Interviewer: The target is a PilT protein domain protein from Actinomycetes: MSGYVLDDLALSAGLAGTGSEHHRRELSRLLRGAIDGGPALDVPALCLAEATAARPAIAGHLADIIAVAPAGAIDICGLTRTGYLGTLRSHNPHLDWPASHAAMLALATGLPVLTVDSDRYGGVPVNVLSL

The starting minibinder is: DKFIKRVIKENPDLKDFLEKIVEEGKKMTEDEIIEKIREFAKENSKGNPELKKAVVMIKGIGFANPKEEFLKILKDLLKS

In silico complex, binder last:
Amino acid sequence: MSGYVLDDLALSAGLAGTGSEHHRRELSRLLRGAIDGGPALDVPALCLAEATAARPAIAGHLADIIAVAPAGAIDICGLTRTGYLGTLRSHNPHLDWPASHAAMLALATGLPVLTVDSDRYGGVPVNVLSL
Amino acid sequence: DKFIKRVIKENPDLKDFLEKIVEEGKKMTEDEIIEKIREFAKENSKGNPELKKAVVMIKGIGFANPKEEFLKILKDLLKS
Repeated sequence: MSGYVLDDLALSAGLAGTGSEHHRRELSRLLRGAIDGGPALDVPALCLAEATAARPAIAGHLADIIAVAPAGAIDICGLTRTGYLGTLRSHNPHLDWPASHAAMLALATGLPVLTVDSDRYGGVPVNVLSL
Repeated sequence: DKFIKRVIKENPDLKDFLEKIVEEGKKMTEDEIIEKIREFAKENSKGNPELKKAVVMIKGIGFANPKEEFLKILKDLLKS
């Protein structure tokens, strides 16, 4: 199934008021699409934590969507390869931990990273799409 | 949003709840409104998957829009 890795900047722009009306509408469309069987959304746990720090209600909202969406439509991806994560960050020191987690997942899955800052992942061979 | 409107029609408790949100929402913060919507779902949607889904979608509209626009959207959803 096709899908996206959804980073913290996309989450904040769509759900925490840090983005434009376009960002809010596009993220809303993706989340509603996931409920209705559209493209899957992989959410790195560190990106969710970062966005939730900006607006605490975000974590509960995603949990509620997951409860009503088809299985696998939204996945909160935990930390399972922390050594590789650290190595990736060491080779790409401009990445913060949420970006490092998103990059790692994108490399592992082949899925594009959906973000509002397409320059964030420079130097990492991942596909990046703007929200 | 034919689905959400149908579920509102079929569930008078949801309709009444949303009418209260439209009336009282100017005095509430966005997060207070979001929390009340979540509470409504927890109290009222057990055994009703369509109601649960619709309320989650309505909450999503609340996240996606500034408060005043969200309240206008709710008014429009209630017109039917």

Designer: All structures and outcomes here are computed predictions, with nothing measured in an assay.

Interviewer: Round one puts leucine in place of the binder's Ala41, in helix 3. What happens?

Designer: It is predicted to be advantageous. Alanine makes no steady contact, whereas leucine reaches the target's Asp64, and the binder's Lys59 now packs there too. The longer side chain probably fills spare room. This design becomes the incumbent, the best so far, on which further edits build.

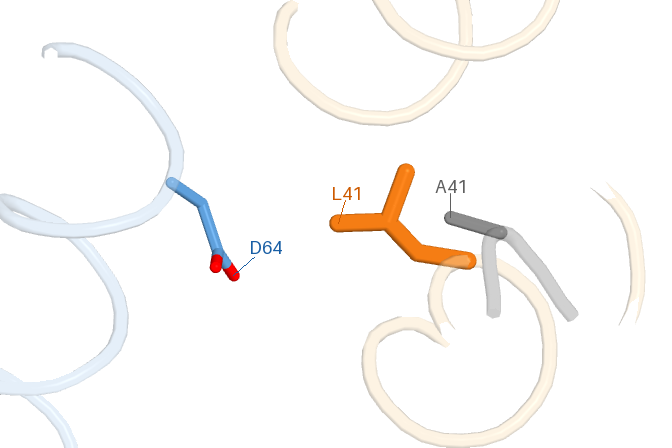
Leucine in place of Ala41 by the target's Asp64, with the old side chain gray, the new one orange and target residues blue. Only one of the repeated predictions is pictured each time, with dashes for its possible hydrogen bonds; the text counts only contacts that most of the models share.

Interviewer: Round two has phenylalanine in place of Arg38 in helix 3, with asparagine for Lys53, isoleucine for Met57 and tyrosine for Lys59 in helix 4.

Designer: The predicted effect is strongly negative, and no reliable binding pose emerges. In the incumbent, Arg38 and Lys59 form salt bridges with the target's Asp64, Lys53 pairs with its Asp36, and Met57 rests on its Arg32. Losing those positive charges could explain the result, though no edit is isolated.

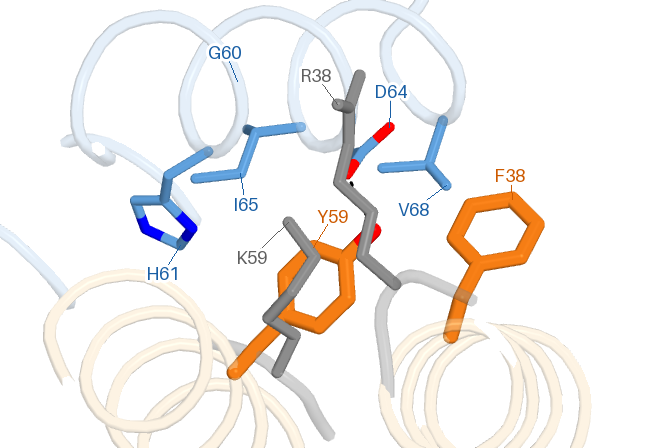
Tyrosine for Lys59 and phenylalanine for Arg38, with the target's Gly60, His61 and Asp64.

Interviewer: And round three, with glutamate in place of Asp31, glutamine for Arg38 and isoleucine for Val56?

Designer: That is predicted to be very damaging. Glutamate keeps the salt bridge to the target's Arg55, and isoleucine, in helix 4, touches the target's Asp64, Ile65 and Val68 as valine does. Glutamine, however, offers Asp64 a hydrogen bond instead of a salt bridge, and Lys59 stops packing there. Lost charge or crowding may be responsible.

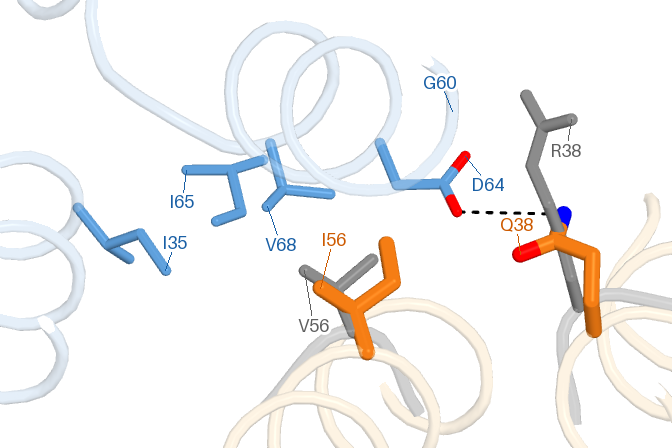
Isoleucine for Val56 and glutamine for Arg38, with the target's Asp64, Ile65 and Val68.

Interviewer: Round four puts tyrosine in place of Val56, alone.

Designer: Its predicted effect is severely negative. The binder can no longer be placed with confidence. Valine nestles against the target's helix at Asp64, Ile65 and Val68, where a big aromatic ring probably fits poorly.

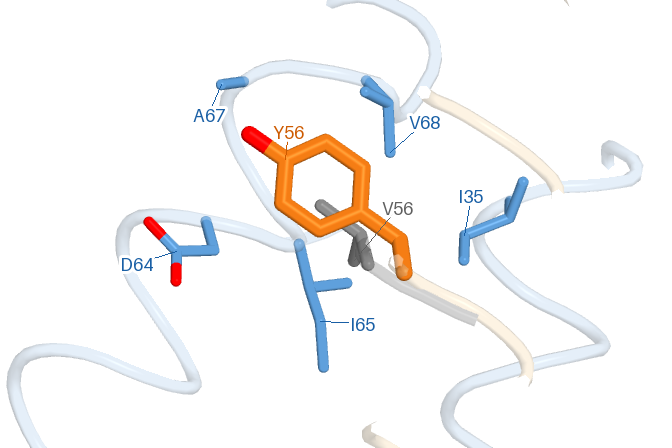
Tyrosine for Val56, with the target's Asp64, Ile65 and Val68.

Interviewer: What about round five: alanine in place of Glu30, methionine for Val56 and arginine for the binder's Gly60?

Designer: The set is predicted to be highly damaging, leaving the pose uncertain. Alanine cannot keep Glu30's salt bridge from helix 3 to the target's Arg55. Methionine lengthens the side chain at 56, and arginine adds bulk and charge in helix 4 where glycine only grazes the target's His61. Any could contribute.

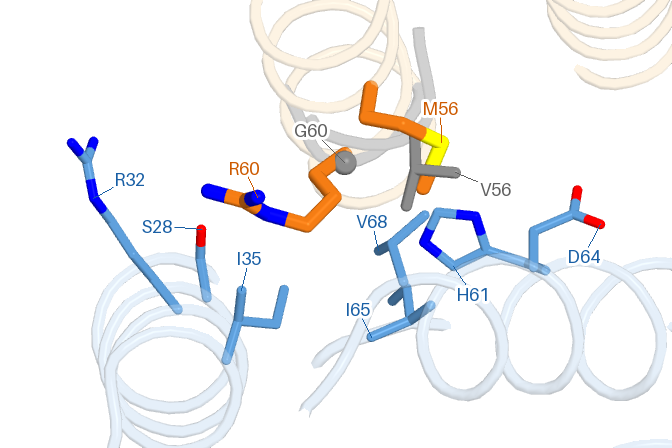
Methionine for Val56 and arginine for Gly60, with the target's Arg32, His61, Ile65 and Val68.

Interviewer: Round six brings aspartate in place of Leu41, asparagine for Lys53 and serine for Ala64.

Designer: The predicted effect is strongly negative, with no dependable pose. Aspartate would put negative charge beside the target's Asp64, inviting repulsion. Asparagine gives up a lysine that lies on the target's Ile35 and pairs with its Asp36. Ala64, ending helix 4, only brushes the target's Arg24 and Ser28, so serine's role is unclear.

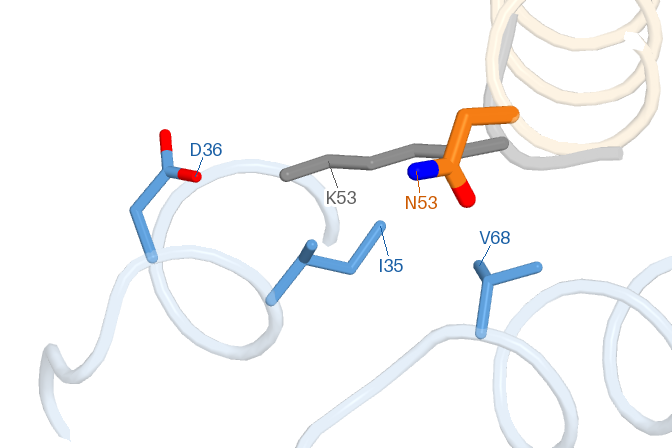
Asparagine for Lys53, with the target's Ile35, Asp36 and Val68.

Interviewer: In round seven, it is alanine in place of Leu41, leucine for Lys59, serine for Ala64 and asparagine for Ser80.

Designer: Together they are predicted to be very damaging. Lys59 hydrogen-bonds to the target's His61 and forms a salt bridge with Asp64, while leucine can do neither and hardly reaches them. Positions 41 and 38 also stop packing on Asp64. Position 64 stays marginal and the terminal residue makes no steady contact, so the thinning around Asp64 is the likelier cause.

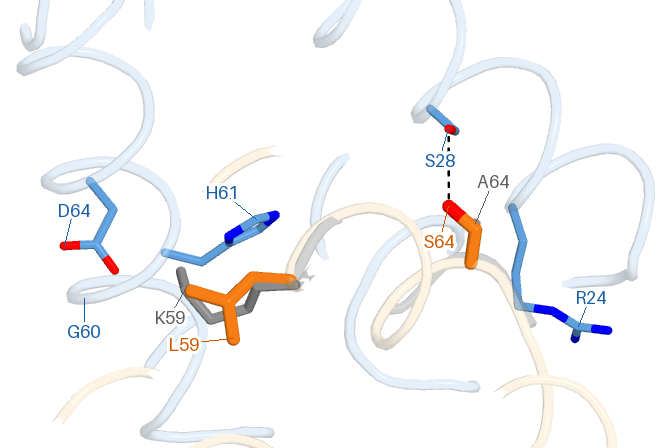
Leucine for Lys59 and serine for Ala64, with the target's Arg24, Ser28, His61 and Asp64.

Interviewer: Round eight puts methionine in place of Lys20, in helix 2.

Designer: It is predicted to be tolerated, with about the same result. Neither residue steadily touches the target, although Lys59 loses its packing on Asp64. The incumbent stays.

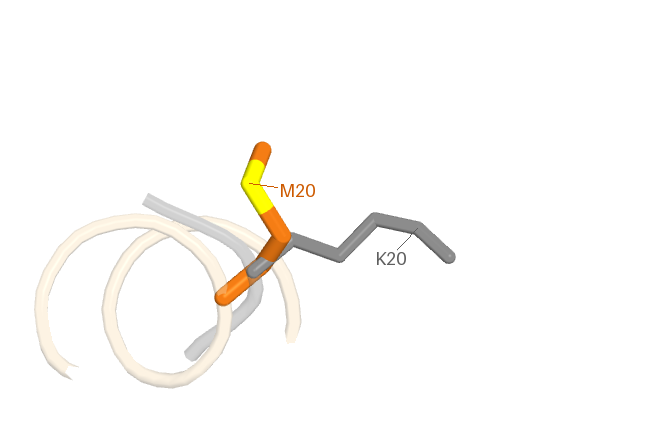
Methionine for Lys20, with no target residue near enough to draw.

Interviewer: How does round nine fare, with histidine in place of Lys42, glutamine for Lys52 and isoleucine for Met57?

Designer: The predicted effect is positive, and all three carry forward into a new incumbent. Lys42, in helix 3, has no steady contact, but histidine hydrogen-bonds to the target's Asp64. In helix 4, glutamine touches the target's Val68 more lightly than lysine, and isoleucine keeps the packing on its Arg32. The added hydrogen bond is a plausible reason, but the edits share the credit.

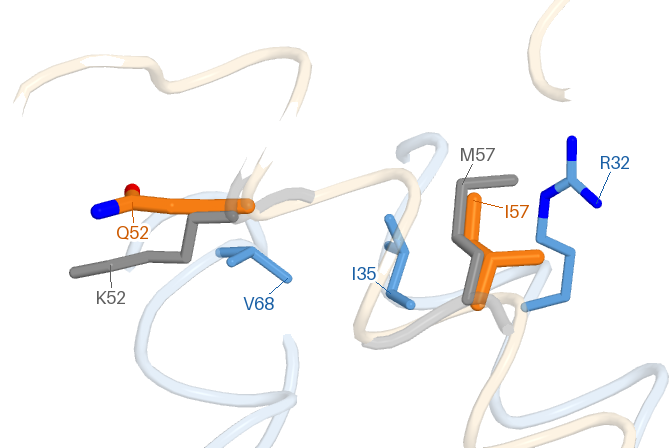
Isoleucine for Met57 and glutamine for Lys52, with the target's Arg32, Ile35 and Val68.

Interviewer: Round ten has phenylalanine in place of Leu41, tyrosine for His42, tryptophan for Val56 and asparagine for Pro66.

Designer: These are predicted to be severely damaging. Yet contacts expand: phenylalanine adds the target's Val68, tyrosine both hydrogen-bonds to and packs on Asp64, and tryptophan spreads to the target's Leu31, Ile35 and His61, hydrogen-bonding to the last. Asparagine loses only a faint loop contact with Arg24. The contacts don't explain the outcome, though the large rings may strain the fit.

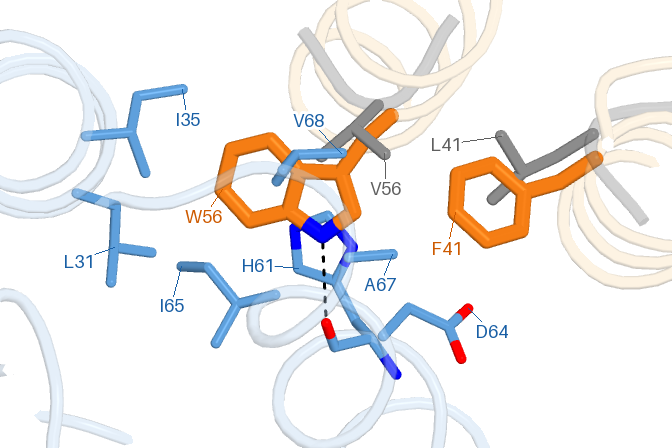
Tryptophan for Val56 and phenylalanine for Leu41, with the target's Leu31, Ile35, His61, Asp64 and Val68.

Interviewer: Round eleven puts isoleucine in place of Gln52.

Designer: The predicted effect is negative. Both residues just skim the target's Val68, so contacts give no explanation. Perhaps a polar side chain suits this edge of the interface better.

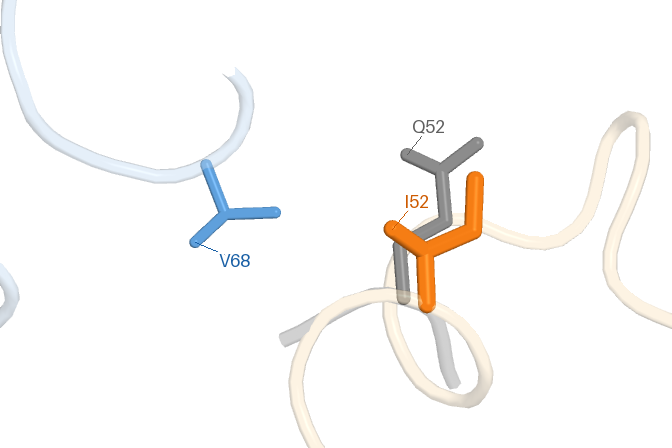
Isoleucine for Gln52, with the target's Val68.

Interviewer: And round twelve: methionine in place of Leu41, tyrosine for Phe63, phenylalanine for Ala64 and glutamine for Asn65?

Designer: The combination is predicted to be highly damaging, and the pose becomes unreliable. Phe63, in helix 4, lies against the target's Leu15, Arg55, Ala57 and His61. An added hydroxyl may not fit there, nor a ring at 64 beside Arg24 and Ser28. Methionine also replaces the leucine on Asp64, while Asn65, in a loop, has no steady contact to lose. The cause remains open.

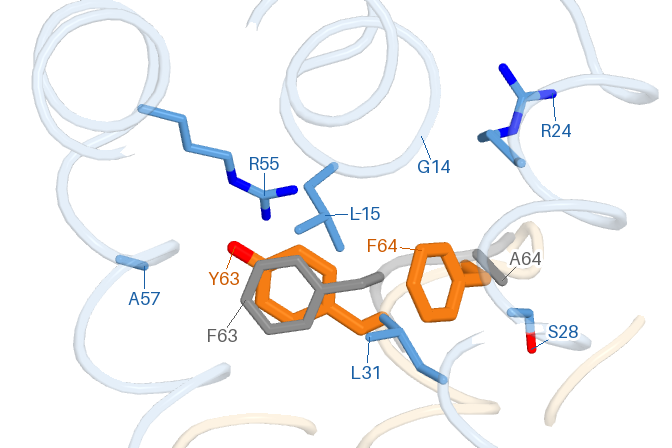
Tyrosine for Phe63 and phenylalanine for Ala64, with the target's Leu15, Arg24, Ser28, Arg55 and Ala57.

Interviewer: Round thirteen uses tyrosine in place of Arg38, methionine for Lys53, valine for Gly60 and glycine for Ala64.

Designer: Their predicted effect is negative. Tyrosine packs on the target's Gly60, His61 and Asp64 without a salt bridge, and methionine leaves the target's Ile35 and Asp36. Valine gains the target's Ser28 and Ile65, while glycine stays marginal. Elsewhere, the binder's Glu30 and Gly62 engage the target's Arg24, but Phe63 slips off Arg55 and Ala57. The gains apparently fail to offset the losses.

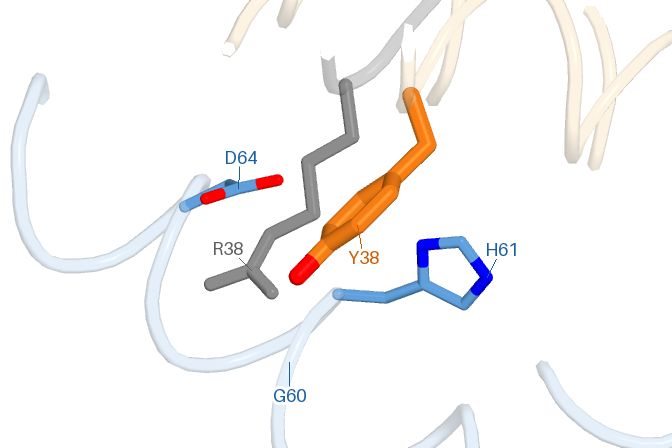
Tyrosine for Arg38, with the target's Gly60, His61 and Asp64.

Interviewer: For round fourteen, take leucine in place of Glu30, alanine for Leu41, lysine for Gly60 and histidine for Phe63.

Designer: That is predicted to be very damaging, with no trustworthy pose. Glu30 only grazes the target's Arg55 in this incumbent, but alanine removes leucine's reach to Asp64, lysine adds bulk near His61, and histidine puts a polar ring by the target's hydrophobic Leu15. Their effects cannot be separated.

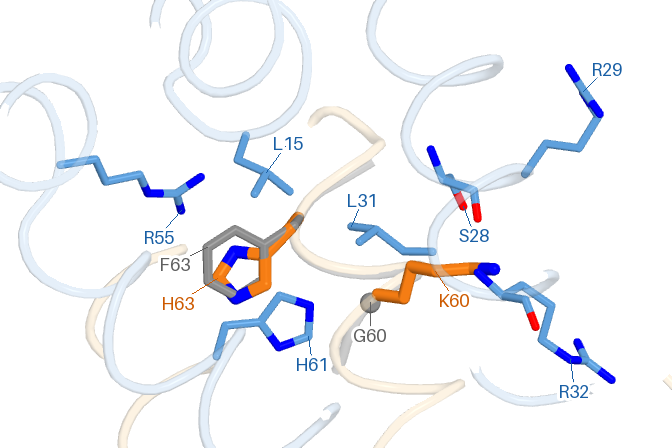
Histidine for Phe63 and lysine for Gly60, laid onto the incumbent's pose, with the target's Leu15, Ser28, Arg55 and His61.

Interviewer: Round fifteen puts glutamine in place of Pro66.

Designer: The edit is predicted to be tolerated, making no real difference. Either residue merely brushes the target's Arg24 from the loop. The incumbent is unchanged.

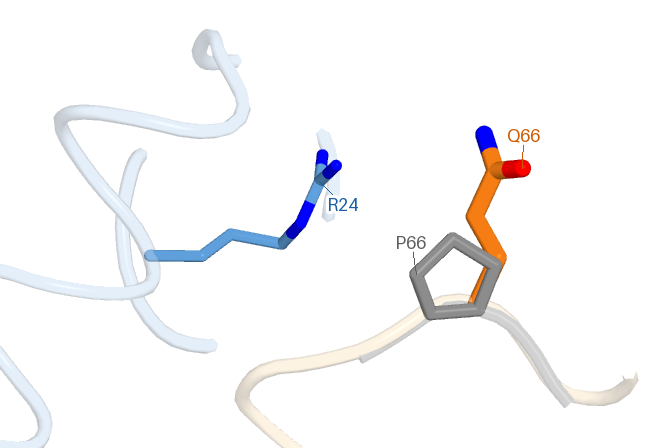
Glutamine for Pro66, with the target's Arg24.

Interviewer: What of round sixteen, with valine in place of Lys5, glycine for Lys27, alanine for Glu35 and serine for Lys79?

Designer: They are predicted to be advantageous, and all join the incumbent. They sit in helices 1, 2, 3 and 5, respectively, with no steady target contact before or after. Contacts therefore can't account for the gain, which might reflect the binder's fold or reduced positive charge.

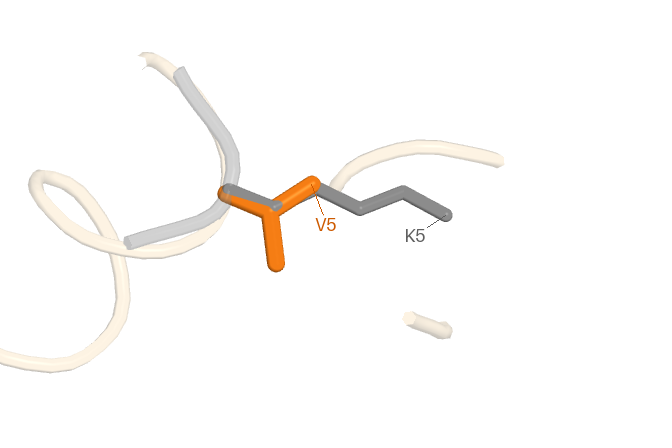
Valine for Lys5, with no target residue near enough to draw.

Interviewer: Round seventeen puts tyrosine in place of Arg38, by itself.

Designer: The predicted effect is negative. Tyrosine still packs on the target's Asp64 but loses the salt bridge and the contact with the target's Gly60, while the binder's Pro66 settles onto Arg24. This suggests that arginine's charge and reach matter.

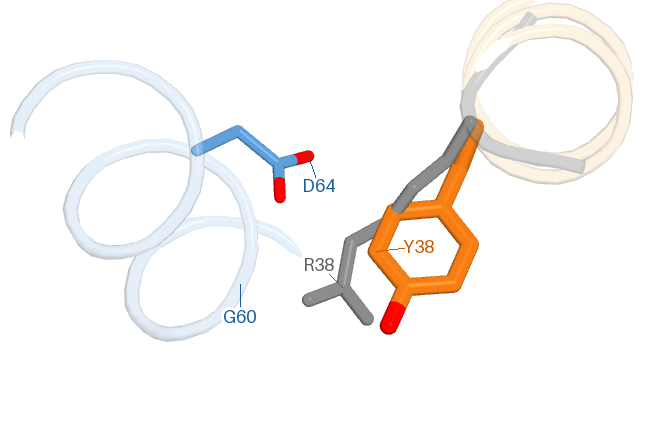
Tyrosine for Arg38, with the target's Gly60 and Asp64.

Interviewer: Which design is best overall?

Designer: The one from round sixteen, combining its edits with those of rounds one and nine. It is predicted to be far better than the start, with a confidently modelled interface: DKFIVRVIKENPDLKDFLEKIVEEGKGMTEDEIIAKIREFLHENSKGNPELQKAVVIIKGIGFANPKEEFLKILKDLLSS

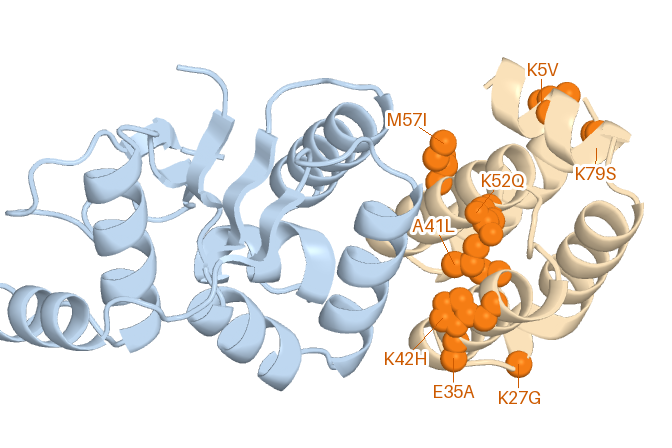
The final complex, with the target pale blue, the binder pale orange and side chains that differ from the start as orange spheres.

Interviewer: What does this target want from a binder?

Designer: The predictions favor surrounding the target's Asp64, with positive charges from Arg38 and Lys59, packing from Leu41 and a hydrogen bond from His42. They favor compact, hydrophobic Val56 against the target's Ile65 and Val68, and nonpolar Phe63 against its Leu15 and Ala57. Around these, the binder's acidic Asp1, Glu30 and Asp31 meet the target's Arg32 and Arg55, Lys53 and Ile57 pack on its Ile35 and Arg32, and Ala64's backbone hydrogen-bonds to its Arg24.

Single edits argue against tyrosine at binder positions 38 or 56, and isoleucine at 52. Less certainly, combined edits argue against bulk at 56 or 60, an acid at 41, losing lysine at 53 or 59, and polar rings at 63. Extra contacts alone do not ensure a better prediction.